Engineer: The target is a bacterial methylated-DNA--protein-cysteine methyltransferase.

Target sequence: MNNIFHYISPLGGITLASDGEALTGLWFDGQKYFPHKLISEGTEAELPIFTQTCNWLDIYFGGKEPGFTPPISLHTTPFRKAVYDILLTIPYGQTMTYGEIANIIANQQGAEHMSAQAVGSAVGHNPISIIIPCHRVIGADGSLTGYAGGIDKKTALLKLEKYEI

Starting binder: SEEKYAVTEEELEKYEEKVDQLNADEIIGLFIELIANFQFSVNQIMQKAKKEGGVGAEHIRMALAAVDAFNKQLKLIKKRFKEVAKELEKQ

Structure prediction before any mutation:
């Protein structure tokens, strides 16, 4: 069952998705890779998971770090799961580079190399924006390139977290 | 389990929908990611086999699932490469 709920943020509309118990999606309306077909086929519902997620977003957009994480269910590749697990470790107001993430994965696998470009692809396809903090991933030179919601939204999210750009 | 490495029909349909929207740089990026996921998956299976005393039937079923998923996703990427190549040649 694909359940849908709409939230209005200071940065624009957000669409949430859930399997009934866990959050499966969070997208800015109009972002890159927005799942139009999935959303159009979903059922609008008021569920405890959506109330919990909206509370999280209220705290976050109020300029504070939420003290909890809504239950998340990801159906994704092993590589993407590994990337998102690392993203979830990036502290509020801090950043990590694509290369640093690739190095962590390479070390986890006992490998000499993992592609930072592959990490970039996984980061860009993040199905749960903000809560899985892909906006906290930056280029080696500090550049903010590569955000599905656009550079303006990435900049706004980092400024909200009091990160010095 | 082998389900961790498999791709369902629903997941493949969603994958195809995303692939169909990608420009040249993006489809190359997704291809590189497909390779990275295959590498990650195979390494993970071999690490599990090592901890369990060597390669057994379960590990082969996991590897087969990974190969099957790779093959299905690669076919969709190849189709998109052909489309993008034609689009670029018209310019």
């Amino acid at each position: 069952m694909n359940n849908i709920f709409h939230y209005i943020s200071p940065l624009g509309g957000i669409t949430l998705a859930s399997d009934g118990e866990a959050l499966t999606g969070l997208w800015f309306d109009g972002q890159k890779y927005f799942p139009h077909k999935l959303i159009s086929e979903g059922t609008e519902a008021e569920l405890p998971i959506f109330t919990q997620t909206c509370n999280w977003l209220d705290i976050y957009f109020g300029g504070k770090e939420p003290g909890f994480t809504p239950p998340i269910s990801l159906h994704t590749t092993p590589f993407r799961k590994a990337v998102y697990d690392i993203l979830l470790t990036i502290p509020y107001g801090q950043t990590m580079t694509y290369g640093e993430i690739a190095n962590i994965i390479a070390n986890q696998q006992g490998a000499e190399h993992m592609s930072a470009q592959a990490v970039g692809s996984a980061v860009g396809h993040n199905p749960i924006s903000i809560i899985i903090p892909c906006h906290r991933v930056i280029g080696a030179d500090g550049s903010l390139t590569g955000y599905a919601g656009g550079i303006d939204k990435k900049t706004a999210l980092l400024k909200l977290e009091k990160y010095e750009i | 389990s082998e389900e961790k490495y498999a791709v369902t029909e629903e997941e493949l349909e969603k994958y195809e929908e995303k692939v169909d929207q990608l420009n040249a740089d993006e489809i190359i990026g997704l291809f590189i990611e497909l390779i990275a996921n295959f590498q990650f998956s195979v390494n993970q299976i071999m690490q599990k086999a090592k901890k369990e005393g060597g390669v057994g039937a379960e590990h082969i079923r996991m590897a087969l699932a990974a190969v099957d998923a790779f093959n299905k996703q690669l076919k969709l990427i190849k189709k998109r490469f052909k489309e993008v190549a034609k689009e670029l040649e018209k310019q």

Analyst: All structures and outcomes here come from computed predictions, not measurements.

Engineer: The first trial is F40H, in the binder's second helix. F40 lies against the target's P78, F79, A82 and I105, and its backbone hydrogen-bonds to Q109. Is the variant a stronger or a weaker candidate?

Analyst: Far weaker, the prediction says. H40 keeps P78 and F79 and hydrogen-bonds to Q109, but loses A82 and I105. A smaller, polar ring probably suits this greasy patch poorly. The starting design remains the incumbent.

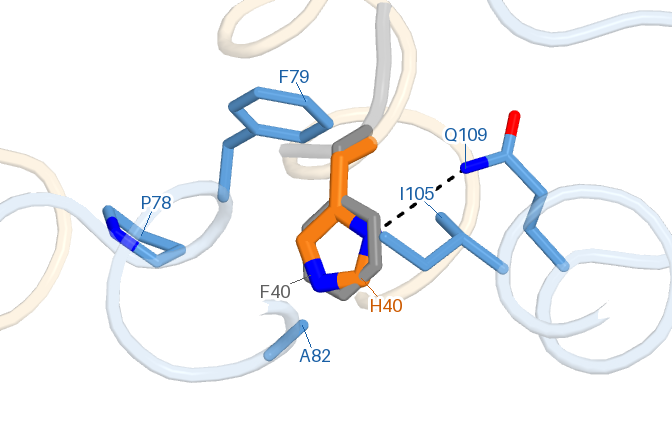
F40H near the target's P78, F79, A82, I105 and Q109, with the old side chain gray, the new one orange and target residues blue. Here and below, any dashes link polar atoms that lie close in one sampled model; the description keeps to bonds found in a majority of the models.

Engineer: Next is E33K, on the same helix. E33 touches the target's F79, A118 and A122, forms a salt bridge with R80 and hydrogen-bonds to S121. Is binding better, or not?

Analyst: It's predicted to be much worse, and the binder cannot be placed reliably. Putting a positive charge beside R80 likely turns attraction into repulsion.

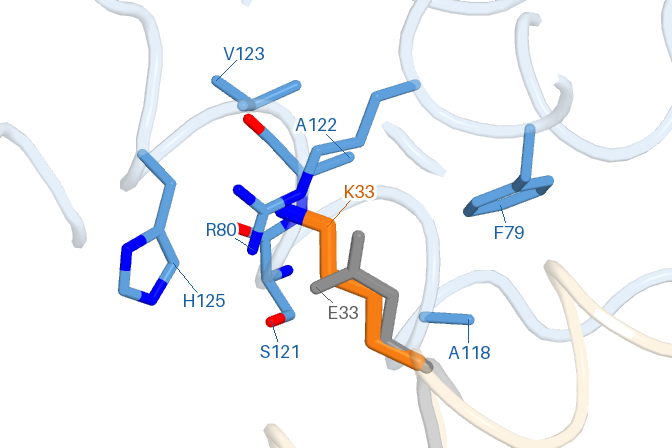
E33K laid onto the earlier pose, near the target's F79, R80, S121 and A122.

Engineer: E33D keeps the charge facing the target's R80 and shortens the side chain. How does that affect the bound state?

Analyst: The modelled complex is greatly destabilised. D33 still pairs with R80 but loses its other partners, including S121, while contacts elsewhere reshuffle. Charge alone seems insufficient without glutamate's reach.

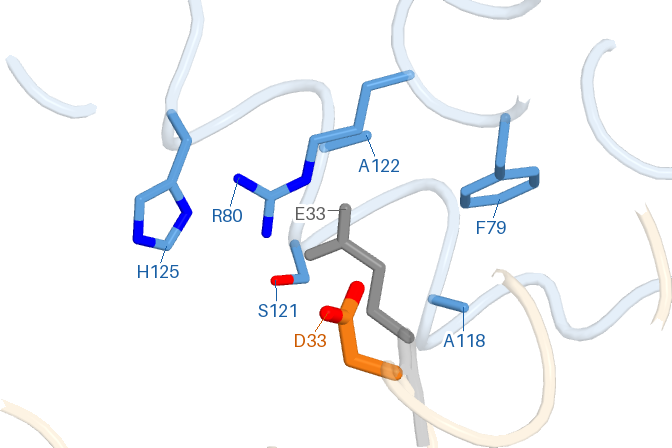
E33D with the target's F79, R80, A118, S121 and A122.

Engineer: Now L22V, E33G and F40H together. L22, in a binder loop, rests on the target's Y33, while E33 and F40 flank its F79. Stronger or weaker?

Analyst: Much weaker, it seems, with no dependable predicted arrangement. Glycine removes the acid and can loosen a helix, and F40H already fares badly alone. The part played by L22V can't be separated out.

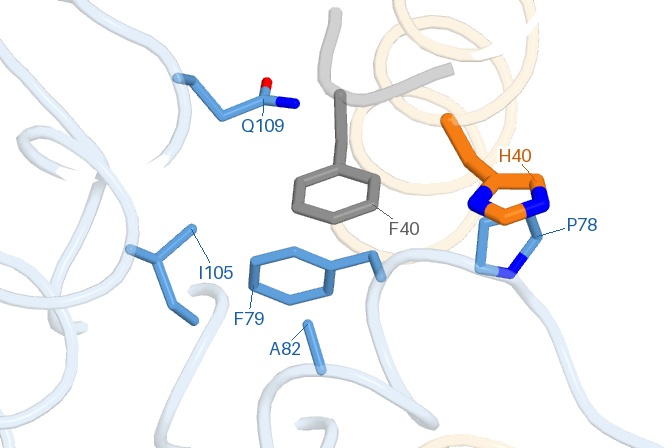
F40H from the combined variant, laid onto the earlier pose near the target's P78, F79 and I105.

Engineer: Take I32M, N37T and S41D, all in the second helix. I32 meets the target's Q117 and A118, N37 touches T77 and hydrogen-bonds to the F79 backbone, and S41 grazes P78. Does binding improve?

Analyst: No, predicted binding is far worse. The new residues keep the same neighbours, but T37 lacks the hydrogen bond, and the binder's Y5 leaves the target's P78. That missing bond, or an acid near a nonpolar patch, could matter, but no swap is isolated.

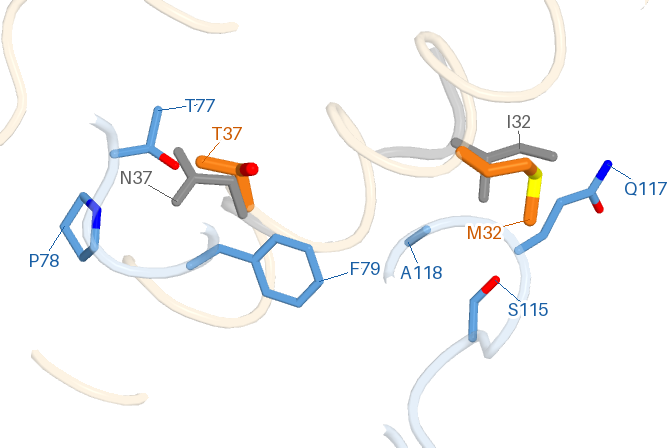
I32M and N37T with the target's T77, F79, Q117 and A118.

Engineer: F40M puts a flexible, nonpolar chain where the ring meets the target's P78, F79, A82, I105 and Q109. What happens to the bound state?

Analyst: It's destabilised in the prediction. M40 reaches all of those except I105, and the backbone bond to Q109 goes. Binder E17 also loses its salt bridge to target K37. Methionine probably fills the patch less fully than a broad ring.

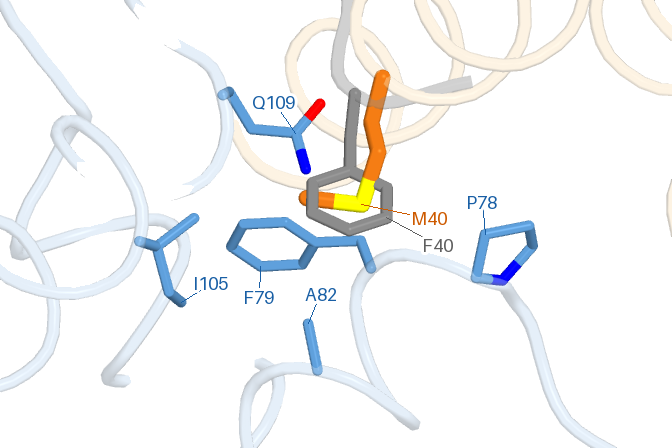
F40M with the target's P78, F79, A82, I105 and Q109.

Engineer: I32A trims the side chain touching the target's Q117 and A118. Is that a stronger or a weaker candidate?

Analyst: Weaker, by the prediction. A32 still touches both, and binder K4 gains target P78, so the contacts don't readily explain it. Alanine may simply bury less surface.

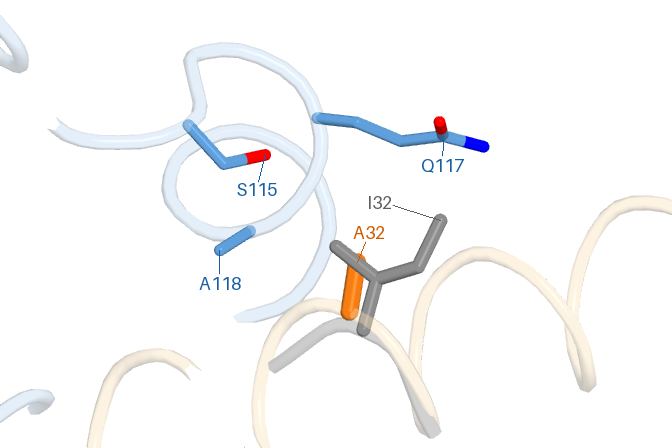
I32A with the target's S115, Q117 and A118.

Engineer: In the binder's first helix, K18 sits near the target's R80, also positive. Is binding better after K18E, or not?

Analyst: Better, as modelled, and this becomes the incumbent. E18 forms a salt bridge with R80 and hydrogen-bonds to H125. Binder E17 trades its K37 salt bridge for target P35 and the H36 backbone, and binder Q21 bonds to the target's Y33 backbone. Relieving the repulsion plausibly lets this helix settle closer.

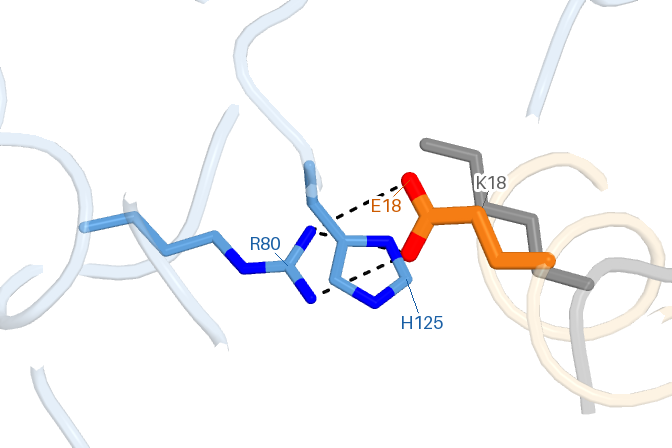
K18E with the target's R80 and H125.

Engineer: With E18 in place, consider Q47M. Q47, further along the second helix, only brushes the target's Q109. What is the impact on the bound state?

Analyst: The computed bound state is essentially unaltered. M47 leans on Q109, but that peripheral contact apparently adds little by itself. The swap isn't kept.

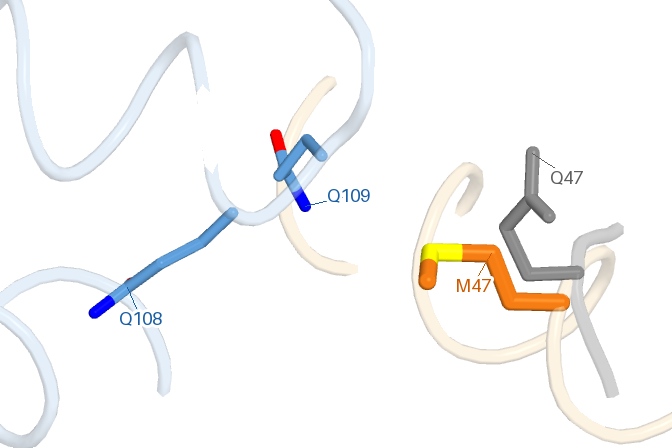
Q47M with the target's Q108 and Q109.

Engineer: Then E11K, L22D and F40L. E11, in the first helix, touches the target's H75, L22 touches Y33, and F40 covers the patch from P78 to I105. Stronger or weaker?

Analyst: Far weaker in the prediction, and the binder shifts position. K11 finds no lasting partner, D22 merely skims target K32, and L40 misses A82 and I105. Reduced nonpolar contact is a likely cause, though the blame can't be divided.

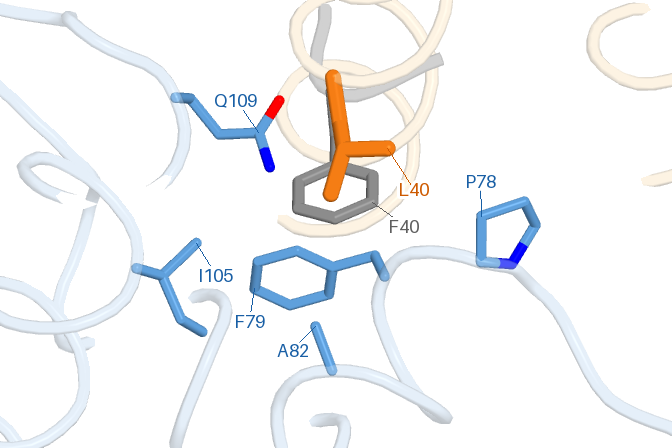
F40L with the target's P78, F79, A82, I105 and Q109.

Engineer: How about E11M, K14L and Q47M? Binder E11 touches the target's H75, K14 in the same helix touches L38, and Q47 brushes Q109. Is binding better?

Analyst: Yes, it's predicted to be better, and all three swaps enter the incumbent. M11 spans H75 and T76, L14 meets L38, and M47 rests on Q109. Binder E18 also gains target Y33. Nonpolar chains may be easier to bury here than charged ones. Q47M alone is neutral, which points toward the other swaps without singling out either.

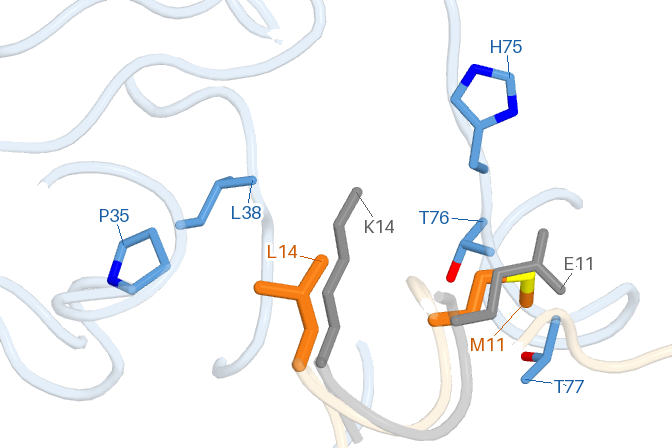
E11M and K14L with the target's L38, H75 and T76.

Engineer: E18D shortens the acid that now touches the target's Y33, pairs with R80 and hydrogen-bonds to H125. How does the bound state respond?

Analyst: It's strongly destabilised in the model. D18 keeps only Y33. Binder Y15 picks up target T77 and R80, but evidently doesn't compensate. Aspartate seems too short to hold the old partners and too small to offer much in their place.

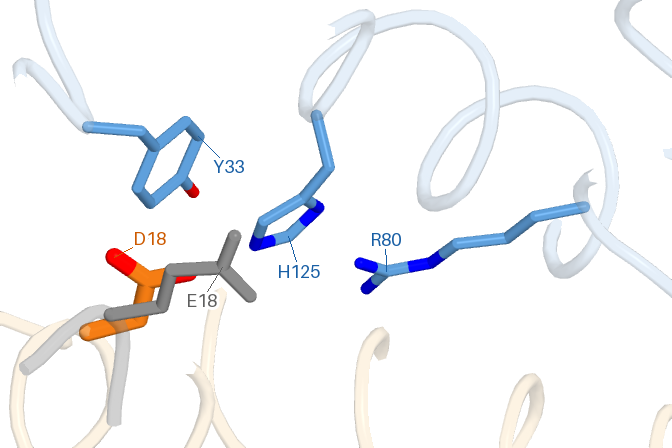
E18D with the target's Y33, R80 and H125.

Engineer: Next door is E17Y. E17 touches the target's P35 and H36 and hydrogen-bonds to the backbone of H36 and K37. A stronger or a weaker candidate?

Analyst: Neither; it's predicted to be about equivalent. Y17 lies along the target's Y33, F34 and P35 and bonds to the F34 backbone, while binder Q21 loses its bond to Y33. Gains and losses seem to balance, and E17 stays.

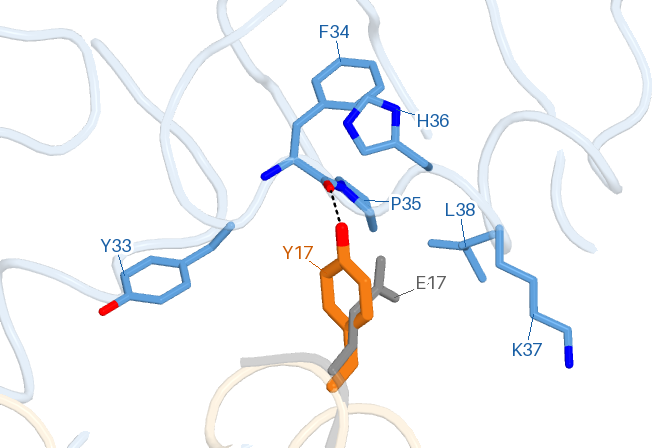
E17Y with the target's Y33, F34, P35, H36 and K37.

Engineer: E18F replaces the acid facing the target's Y33, R80 and H125 with an aromatic ring. Is binding better, or not?

Analyst: Not better; predicted binding is about unchanged. F18 gives up R80 and H125 and settles against Y33, F34 and P35, and binder L14 moves from target L38 to P35. The salt bridge therefore looks replaceable when a side chain supplies enough other contact, which aspartate apparently can't. The incumbent keeps E18.

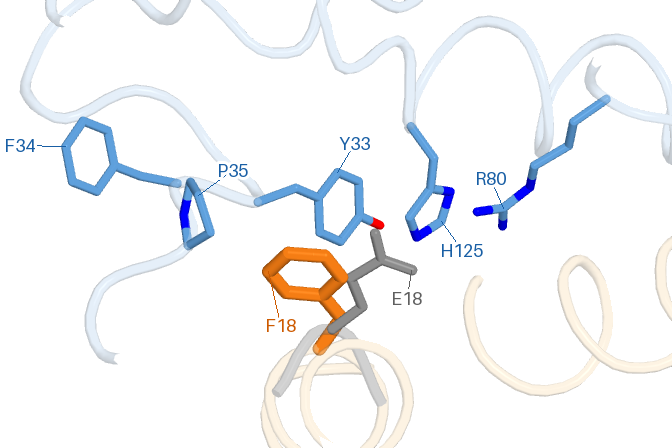
E18F with the target's Y33, F34, P35, R80 and H125.

Engineer: Q21, in the first helix, touches the target's Y33 and hydrogen-bonds to its backbone. How would you characterise the impact of Q21E?

Analyst: The modelled bound state is much the same. E21 keeps both interactions, so the similar shape probably matters more than the added charge. The swap isn't carried forward.

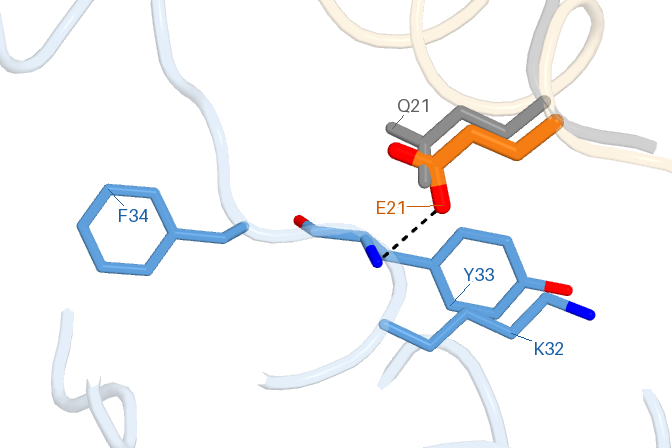
Q21E with the target's K32, Y33 and F34.

Engineer: Which design comes out best overall?

Analyst: The one carrying E11M, K14L, K18E and Q47M. Its predicted binding is far better than the starting design's, and its interface is modelled with confidence.

Final binder: SEEKYAVTEEMLELYEEEVDQLNADEIIGLFIELIANFQFSVNQIMMKAKKEGGVGAEHIRMALAAVDAFNKQLKLIKKRFKEVAKELEKQ

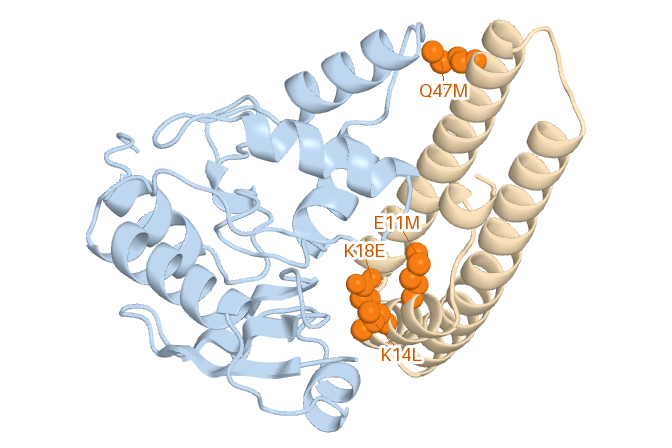
The final complex, with the target pale blue, the binder pale orange and side chains that differ from the start as orange spheres.

Engineer: So what does this target want from a binder?

Analyst: On the binder's second helix, the predictions favor a large nonpolar ring at 40, reaching across the target's P78, F79, A82 and I105, and glutamate at 33, reaching both R80 and S121. Isoleucine at 32 beats alanine. N37, bonded to the target's F79 backbone, and L22, against its Y33, look worth keeping, though neither is changed alone.

On the first helix, they favor either glutamate at 18, toward the target's R80 and H125, or phenylalanine, toward Y33, F34 and P35. Methionine at 11 and leucine at 14 are favored as part of a combination. Binder positions 17, 21 and 47 tolerate the alternatives tried.

What the predictions discourage is lysine near the target's R80, shortening either glutamate at 18 or 33 to aspartate, and a smaller or more polar side chain at 40.